The target is the uncharacterized Caenorhabditis elegans protein R07B1.7: MFRNLTEQIDNSVCVYCLKSDIPTSTTDIPTSTTPMTTSAPTTTMPRTVCQSCTLDATTVIMVHPSAKPFTSDTIDDTQTCAIRTLVCDARSPGGDVLVSFNRDDSGSTGGPNTFTTILNCNDDMQWTLSGIVITEIECQSA

The starting design is an 87-residue minibinder: QSREEAEEIAEESFRSVTEHGGGFQMLYVGLSEEEKRRRKAVFRALAFNPEFFRLVRELARSGNSPEAQRRIREFLLRVSREELAKQ

Backbone model:
């Protein structure tokens, strides 16, 4: 599972920018002569609806006694549609994990040690997994 | 009839574990409420069964070897039949 973000999905072909682009760091540039480009407001490739999901579109819940926080929960909105990656790690080495969707009404995933869930943002600003809208998600490890 | 459904659920589960390399994914897509309820019963029994996770680890460690495939397939079928018989 690799996200070679820049290489694999190049929707925005603009080369050097993630949107955050600004160079970065740069500040020890001494300068100010002109830039780079100034500024151009690159505005923008327009953001589409499916690039615009936020973390709260799916609530992370902890209602099961074995629930724990996800170890990582991040959004990549630089692709054609936003992708959310949630990592559920076992509480103990050699333990098992289970991730449930919509309080198990839509199913679950899991495995030994860790499981990574990838959700895709749809055109209604909802996170989905295999076409199913996920409104609640829970990481469990006994 | 429930014999056939147990075989379907076992096969769905088997595909899930062989495709996810050390894990599983079981989602309820396009199912009636009754079909979903029966799958929930089976999948909950699997998720709380340590033997399931041991067999998933053996399958992954062996690169889906035929012997590991046979063991987990027999287990999945047994659990599916047992749980559906309770319904």
């Amino acid at each position: 599972m690799f996200r070679n973000l820049t290489e694999q999905i190049d929707n925005s072909v603009c080369v050097y920018c993630l949107k955050s682009d600004i160079p970065t760091s740069t500040t020890d540039i001494p300068t100010s002569t002109t830039p780079m480009t100034t500024s151009a407001p690159t505005t923008t490739m327009p953001r589409t609806v499916c690039q615009s999901c936020t973390l709260d579109a799916t609530t992370v819940i902890m209602v099961h006694p074995s629930a724990k926080p996800f170890t990582s929960d991040t959004i990549d909105d630089t692709q054609t549609c936003a992708i959310r990656t949630l990592v559920c790690d076992a509480r103990s080495p050699g333990g098992d994990v289970l991730v449930s969707f919509n309080r198990d009404d839509s199913g679950s995933t899991g495995g030994p040690n860790t499981f990574t869930t990838i959700l895709n943002c749809n055109d209604d600003m909802q996170w989905t997994l295999s076409g199913i809208v996920i409104t609640e998600i829970e990481c469990q490890s006994a | 009839q429930s014999r056939e459904e147990a075989e379907e659920i076992a096969e769905e589960s088997f595909r899930s574990v062989t495709e996810h390399g050390g894990g599983f994914q079981m989602l309820y897509v396009g199912l009636s409420e009754e079909e979903k309820r029966r799958r929930k019963a089976v999948f909950r029994a699997l998720a709380f069964n340590p033997e399931f996770f041991r067999l998933v680890r053996e399958l992954a460690r062996s690169g889906n070897s035929p012997e590991a495939q046979r063991r987990i397939r027999e287990f999945l079928l047994r659990v599916s039949r047992e749980e559906l018989a309770k319904q």

The site centers on a target strand spanning Ser106 to Gly110, which pairs with the binder's backbone from Phe24 to Tyr28. Around it, the target offers hydrophobic side chains (Leu98, Phe101, Leu129, Ile132) and acidic ones (Asp96, Asp104, Asp105). All structures and effects on binding here are computed, not measured.

## Step 1: Ala47→Arg

Ala47→Arg, in a binder loop, is computed to be favorable. Arginine keeps alanine's contact with target Leu98 and reaches target Asp104 to form a salt bridge. Charge pairing may help in this arrangement, though the binder also repositions and gains contacts elsewhere. This variant becomes the working design.

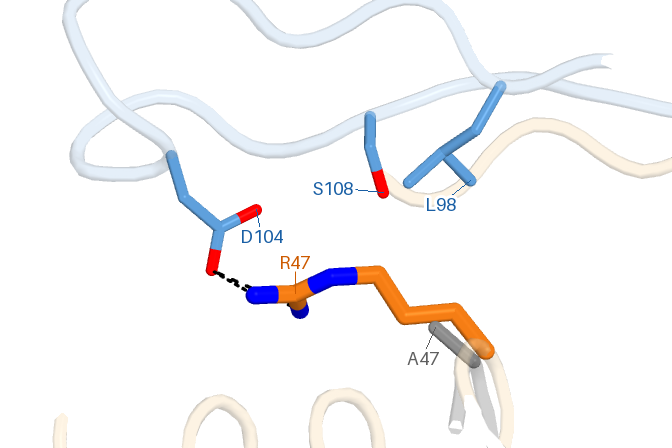
Ala47→Arg near target Leu98 and Asp104, with the old side chain gray, the new one orange and target residues blue. The close-ups each come from a single predicted structure, whose polar contacts are dashed; the text follows the consensus of the predictions, so the two can differ.

## Step 2: Gly23→Ser, Val56→Leu

Together, Gly23→Ser and Val56→Leu are computed to be neutral. Like glycine, the loop serine only grazes target Gly110 to Pro112, now brushing Phe115 too. In helix 3, neither valine nor leucine holds a lasting contact. Neither substitution is kept.

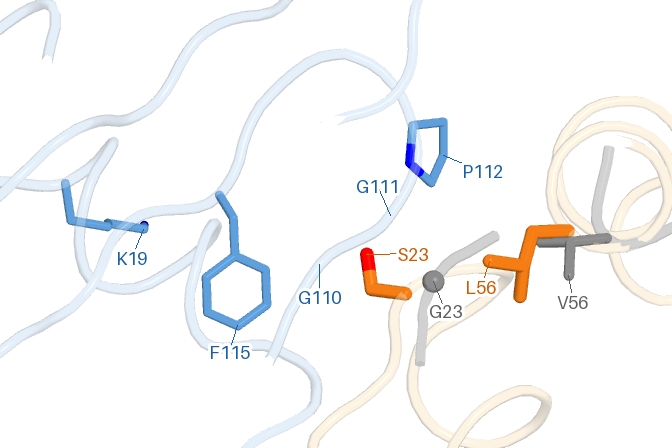
Gly23→Ser and Val56→Leu, with target Gly110, Pro112 and Phe115.

## Step 3: Glu12→Met, Gln25→Tyr

The pair Glu12→Met and Gln25→Tyr is computed to be unfavorable. In helix 1, methionine retains target Val15 and adds Val13. On the binder strand, tyrosine retains target Thr109 and adds Leu18 and Phe115. The added hydrophobic contact does not explain the loss, and neither substitution can be blamed alone. Both are dropped.

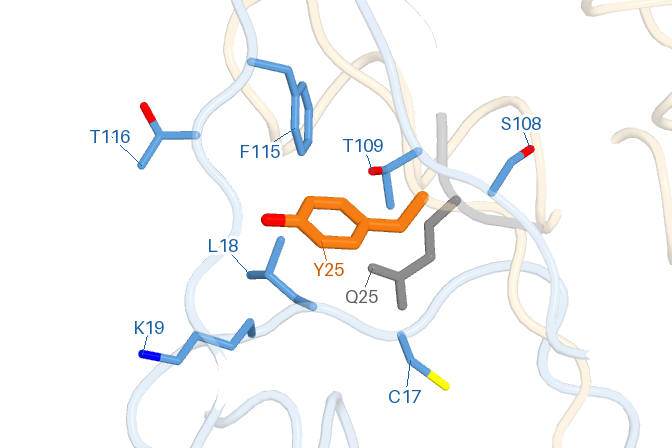
Gln25→Tyr among target Leu18, Thr109 and Phe115.

## Step 4: Arg15→Gln, Met26→Phe, Val56→Leu

Combining Arg15→Gln, Met26→Phe and Val56→Leu is computed to be strongly favorable. Position 15, in helix 1, gives up a faint contact with target Tyr16, while strand position 26 keeps its backbone hydrogen bond to target Ser108. Leu56, longer than valine, now rests against target Pro112.

Elsewhere, binder Phe48 settles against target Asp96, Ser141 and Ala142. A closer overall fit may explain the gain, but no substitution is isolated, and Leu56 brings no benefit in step 2's combination. All three enter the working design.

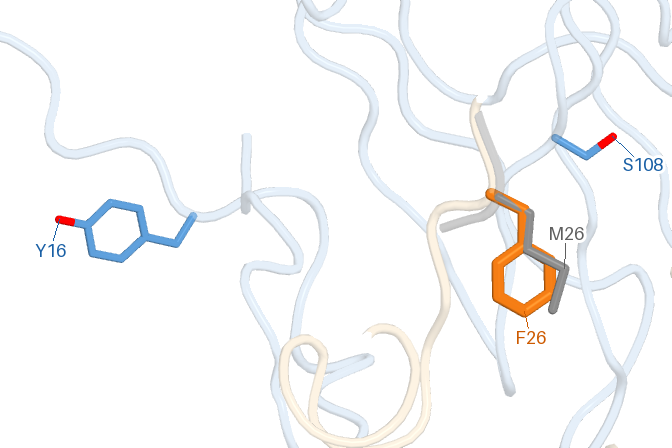
Met26→Phe, with target Tyr16 and Ser108.

## Step 5: Thr18→Val, Gly23→Ser

Thr18→Val with Gly23→Ser is computed to make little difference. Position 18, in helix 1, has no stable target partner before or after. Ser23 meets target Phe115 and helix 1 touches the target's N-terminus, without predicted benefit. The working design stands.

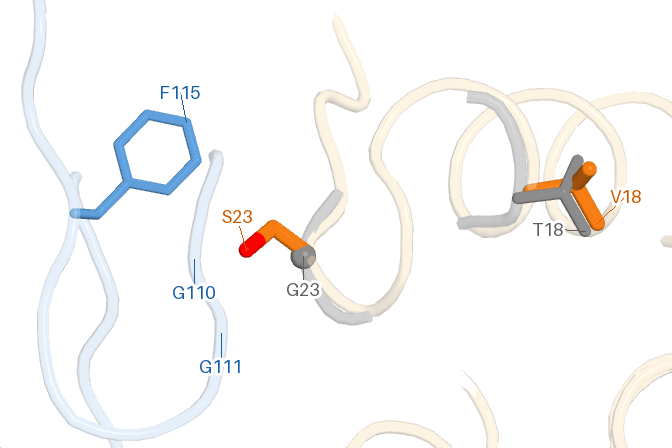
Thr18→Val and Gly23→Ser, with target Gly110, Gly111 and Phe115.

## Step 6: Gln1→Asn, Gly23→Ser, Ile72→Leu

The set Gln1→Asn, Gly23→Ser and Ile72→Leu is computed to be neutral. The conservative changes at the binder's N-terminus and in helix 4 lie off the interface. Ser23 again reaches target Phe115, while binder Phe48 loses target Asp96. None is carried forward.

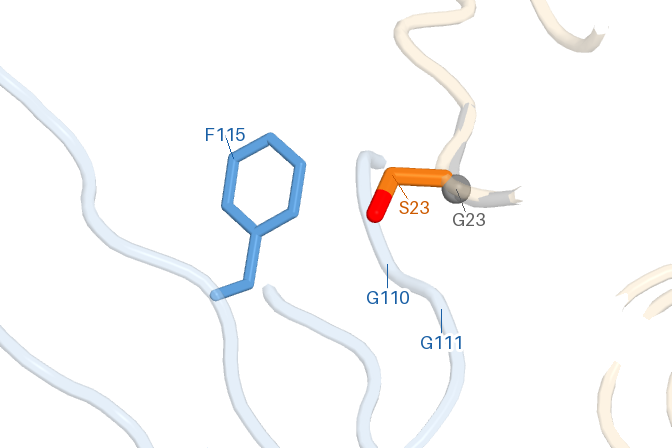
Gly23→Ser beside target Gly110, Gly111 and Phe115.

## Step 7: Leu27→Phe

On the binder strand, Leu27→Phe is computed to be unfavorable. Leucine sits against target Phe101 and Leu129. The ring keeps these and adds Thr109 and Ile132, but the binder moves and its Leu56 leaves target Pro112. This patch may be too tight to take a ring without disturbing the fit, so leucine stays.

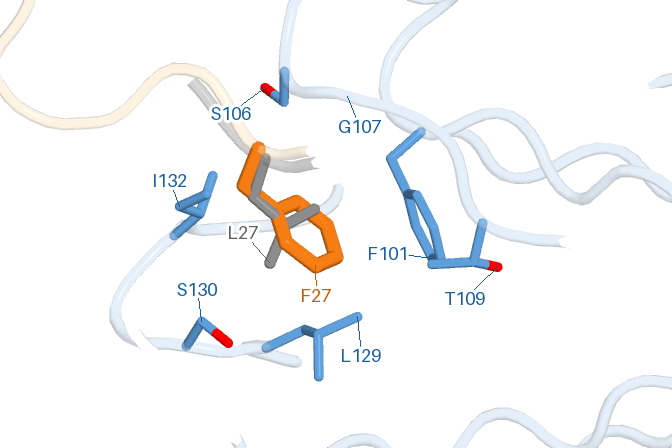
Leu27→Phe among target Phe101, Thr109, Leu129 and Ile132.

## Step 8: Thr18→Val

Alone, Thr18→Val is computed to be neutral. Replacing the hydroxyl with a methyl gives this peripheral position only a glancing contact with target Arg3. The working design keeps threonine.

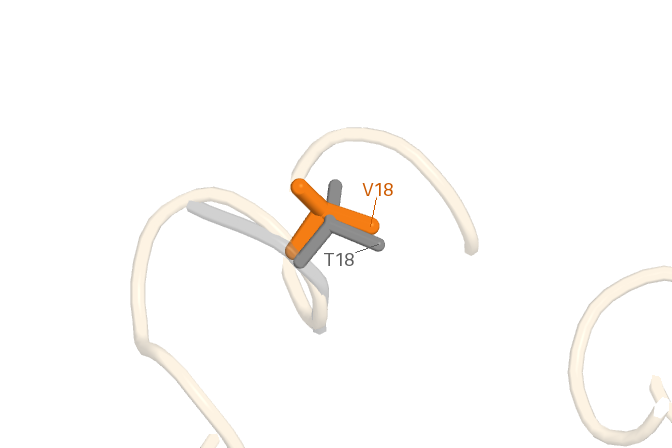
Thr18→Val, with no target residue near enough to draw.

## Step 9: Gln15→Arg, Arg47→Ala, Phe53→Trp

Gln15→Arg, Arg47→Ala and Phe53→Trp are jointly computed to have little effect. Position 15 stays off the target, and tryptophan in helix 3 covers target Asp96 and Gly111 as phenylalanine does. Ala47 loses target Leu98. Arg47 already lacks its salt bridge in the working design, which may make it easier to spare, though the substitutions could offset one another. None is adopted.

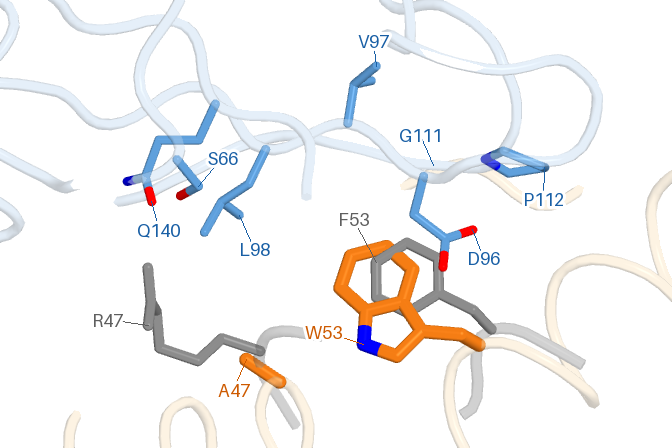
Arg47→Ala and Phe53→Trp, with target Asp96, Leu98 and Gly111.

## Step 10: Arg47→Phe

Arg47→Phe is computed to be neutral. The ring preserves contact with target Leu98 and adds Ser108, while binder Phe43 loses its own contact with that serine. Charge at position 47 appears dispensable in this background, but arginine remains.

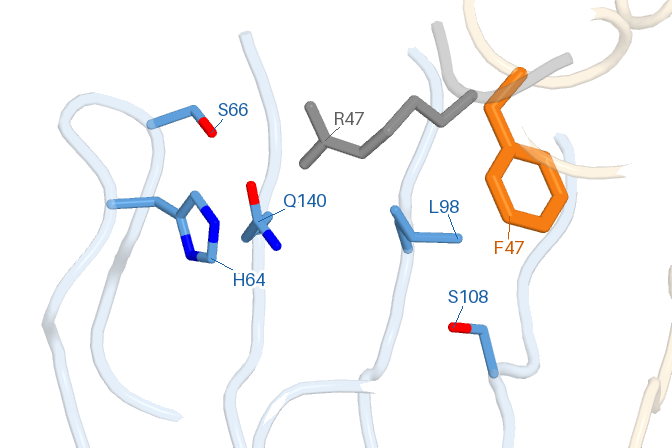
Arg47→Phe near target Leu98, Ser108 and Gln140.

## Step 11: Phe48→Val

The loop substitution Phe48→Val is computed to leave binding about unchanged. Valine loses the ring's contacts with target Asp96, Leu98 and Gln140 to Ala142. As the binder resettles, its Arg44 forms a salt bridge with target Asp104 and its Lys36 hydrogen-bonds to the backbone of target Asp105, possibly compensating. Phe48 is retained.

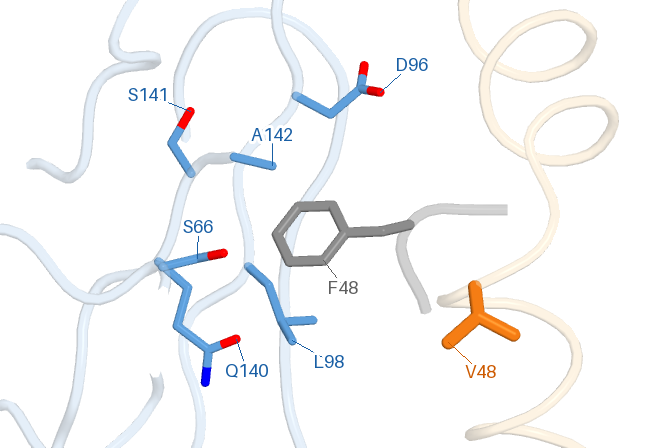
Phe48→Val, with target Asp96, Leu98 and Gln140 to Ala142.

## Step 12: Val29→Phe

Just past the binder strand, Val29→Phe is computed to be neutral. Both side chains touch target Ile132, and the ring also extends to Ser12, Cys14 and Gly131. There seems to be room for bulk here but no reward, so valine stays.

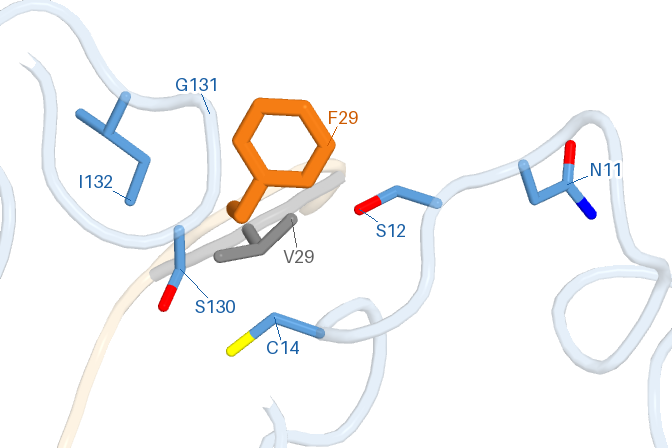
Val29→Phe among target Ser12, Cys14, Gly131 and Ile132.

## Step 13: Phe43→Gln

In helix 2, Phe43→Gln is computed to make little difference. The ring leans on target Ser108, whereas the amide hydrogen-bonds to it. This small polar residue apparently accepts either partner. The working design is unchanged.

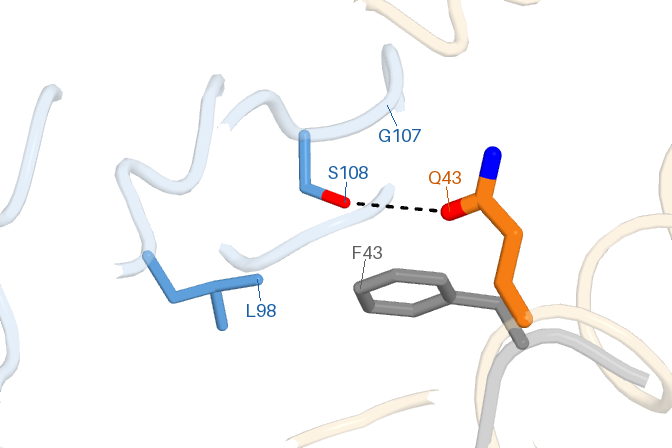
Phe43→Gln near target Leu98, Gly107 and Ser108.

## Step 14: Leu56→Met

Leu56→Met is computed to be slightly unfavorable. Both residues lie against target Pro112, so the contacts give no clear reason. Branched leucine may fit the proline ring better than flexible methionine, and it is kept.

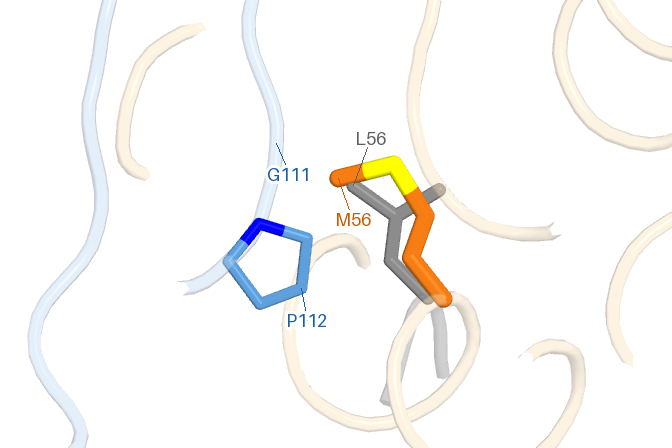
Leu56→Met beside target Gly111 and Pro112.

## Step 15: Gly23→Ser, Leu59→Ile

Gly23→Ser with Leu59→Ile is computed to be slightly favorable. Where glycine only skims the target, Ser23 meets target Phe115, as binder Gln25 now does too. Position 59, in helix 3, makes no steady contact either way. Other combinations containing Ser23 are neutral, so the small gain cannot be assigned to serine alone. Both substitutions are kept.

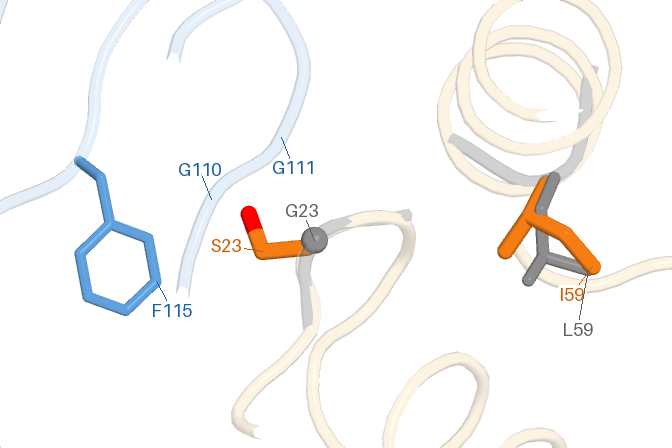
Gly23→Ser and Leu59→Ile, with target Gly110, Gly111 and Phe115.

## The resulting design

The best design in the series is: QSREEAEEIAEESFQSVTEHGGSFQFLYVGLSEEEKRRRKAVFRALRFNPEFFRLLREIARSGNSPEAQRRIREFLLRVSREELAKQ

It carries Arg15→Gln, Gly23→Ser, Met26→Phe, Ala47→Arg, Val56→Leu and Leu59→Ile. It is computed to be far more favorable than the start, and its interface is predicted with confidence.

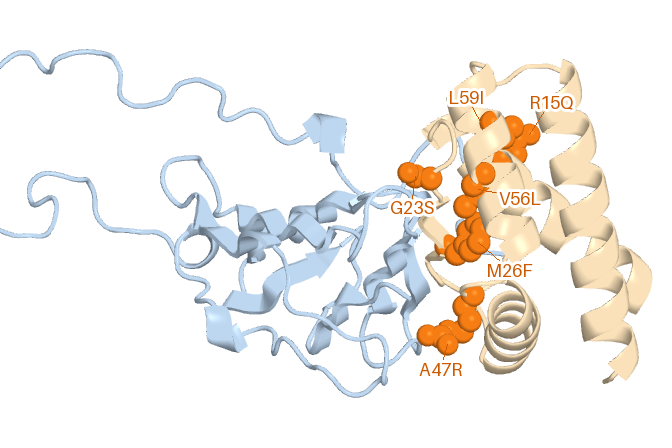
The final complex, with the target pale blue, the binder pale orange and substituted side chains as orange spheres.

## What this target wants

The predictions favor a binder whose positions 24, 26 and 28 pair by backbone with target Gly110, Ser108 and Ser106. Hydrophobic side chains flank this pairing: Phe24 on target Leu98, Leu27 on target Phe101 and Leu129, and Val29 on target Ile132. Helix 3 supplies an aromatic residue at 53 and leucine at 56, the latter against target Pro112. Binder Lys36 and Lys40 pair with target Asp105, and binder Arg57 with target Asp96, although no step varies these charges.

The largest predicted gain comes with Gln15, Phe26 and Leu56 together. In that background, binder positions 29, 43, 47 and 48 tolerate quite different side chains. The predictions disfavor phenylalanine at 27, Met12 combined with Tyr25 and, mildly, methionine at 56. Added bulk that touches more of the target does not by itself improve predicted binding.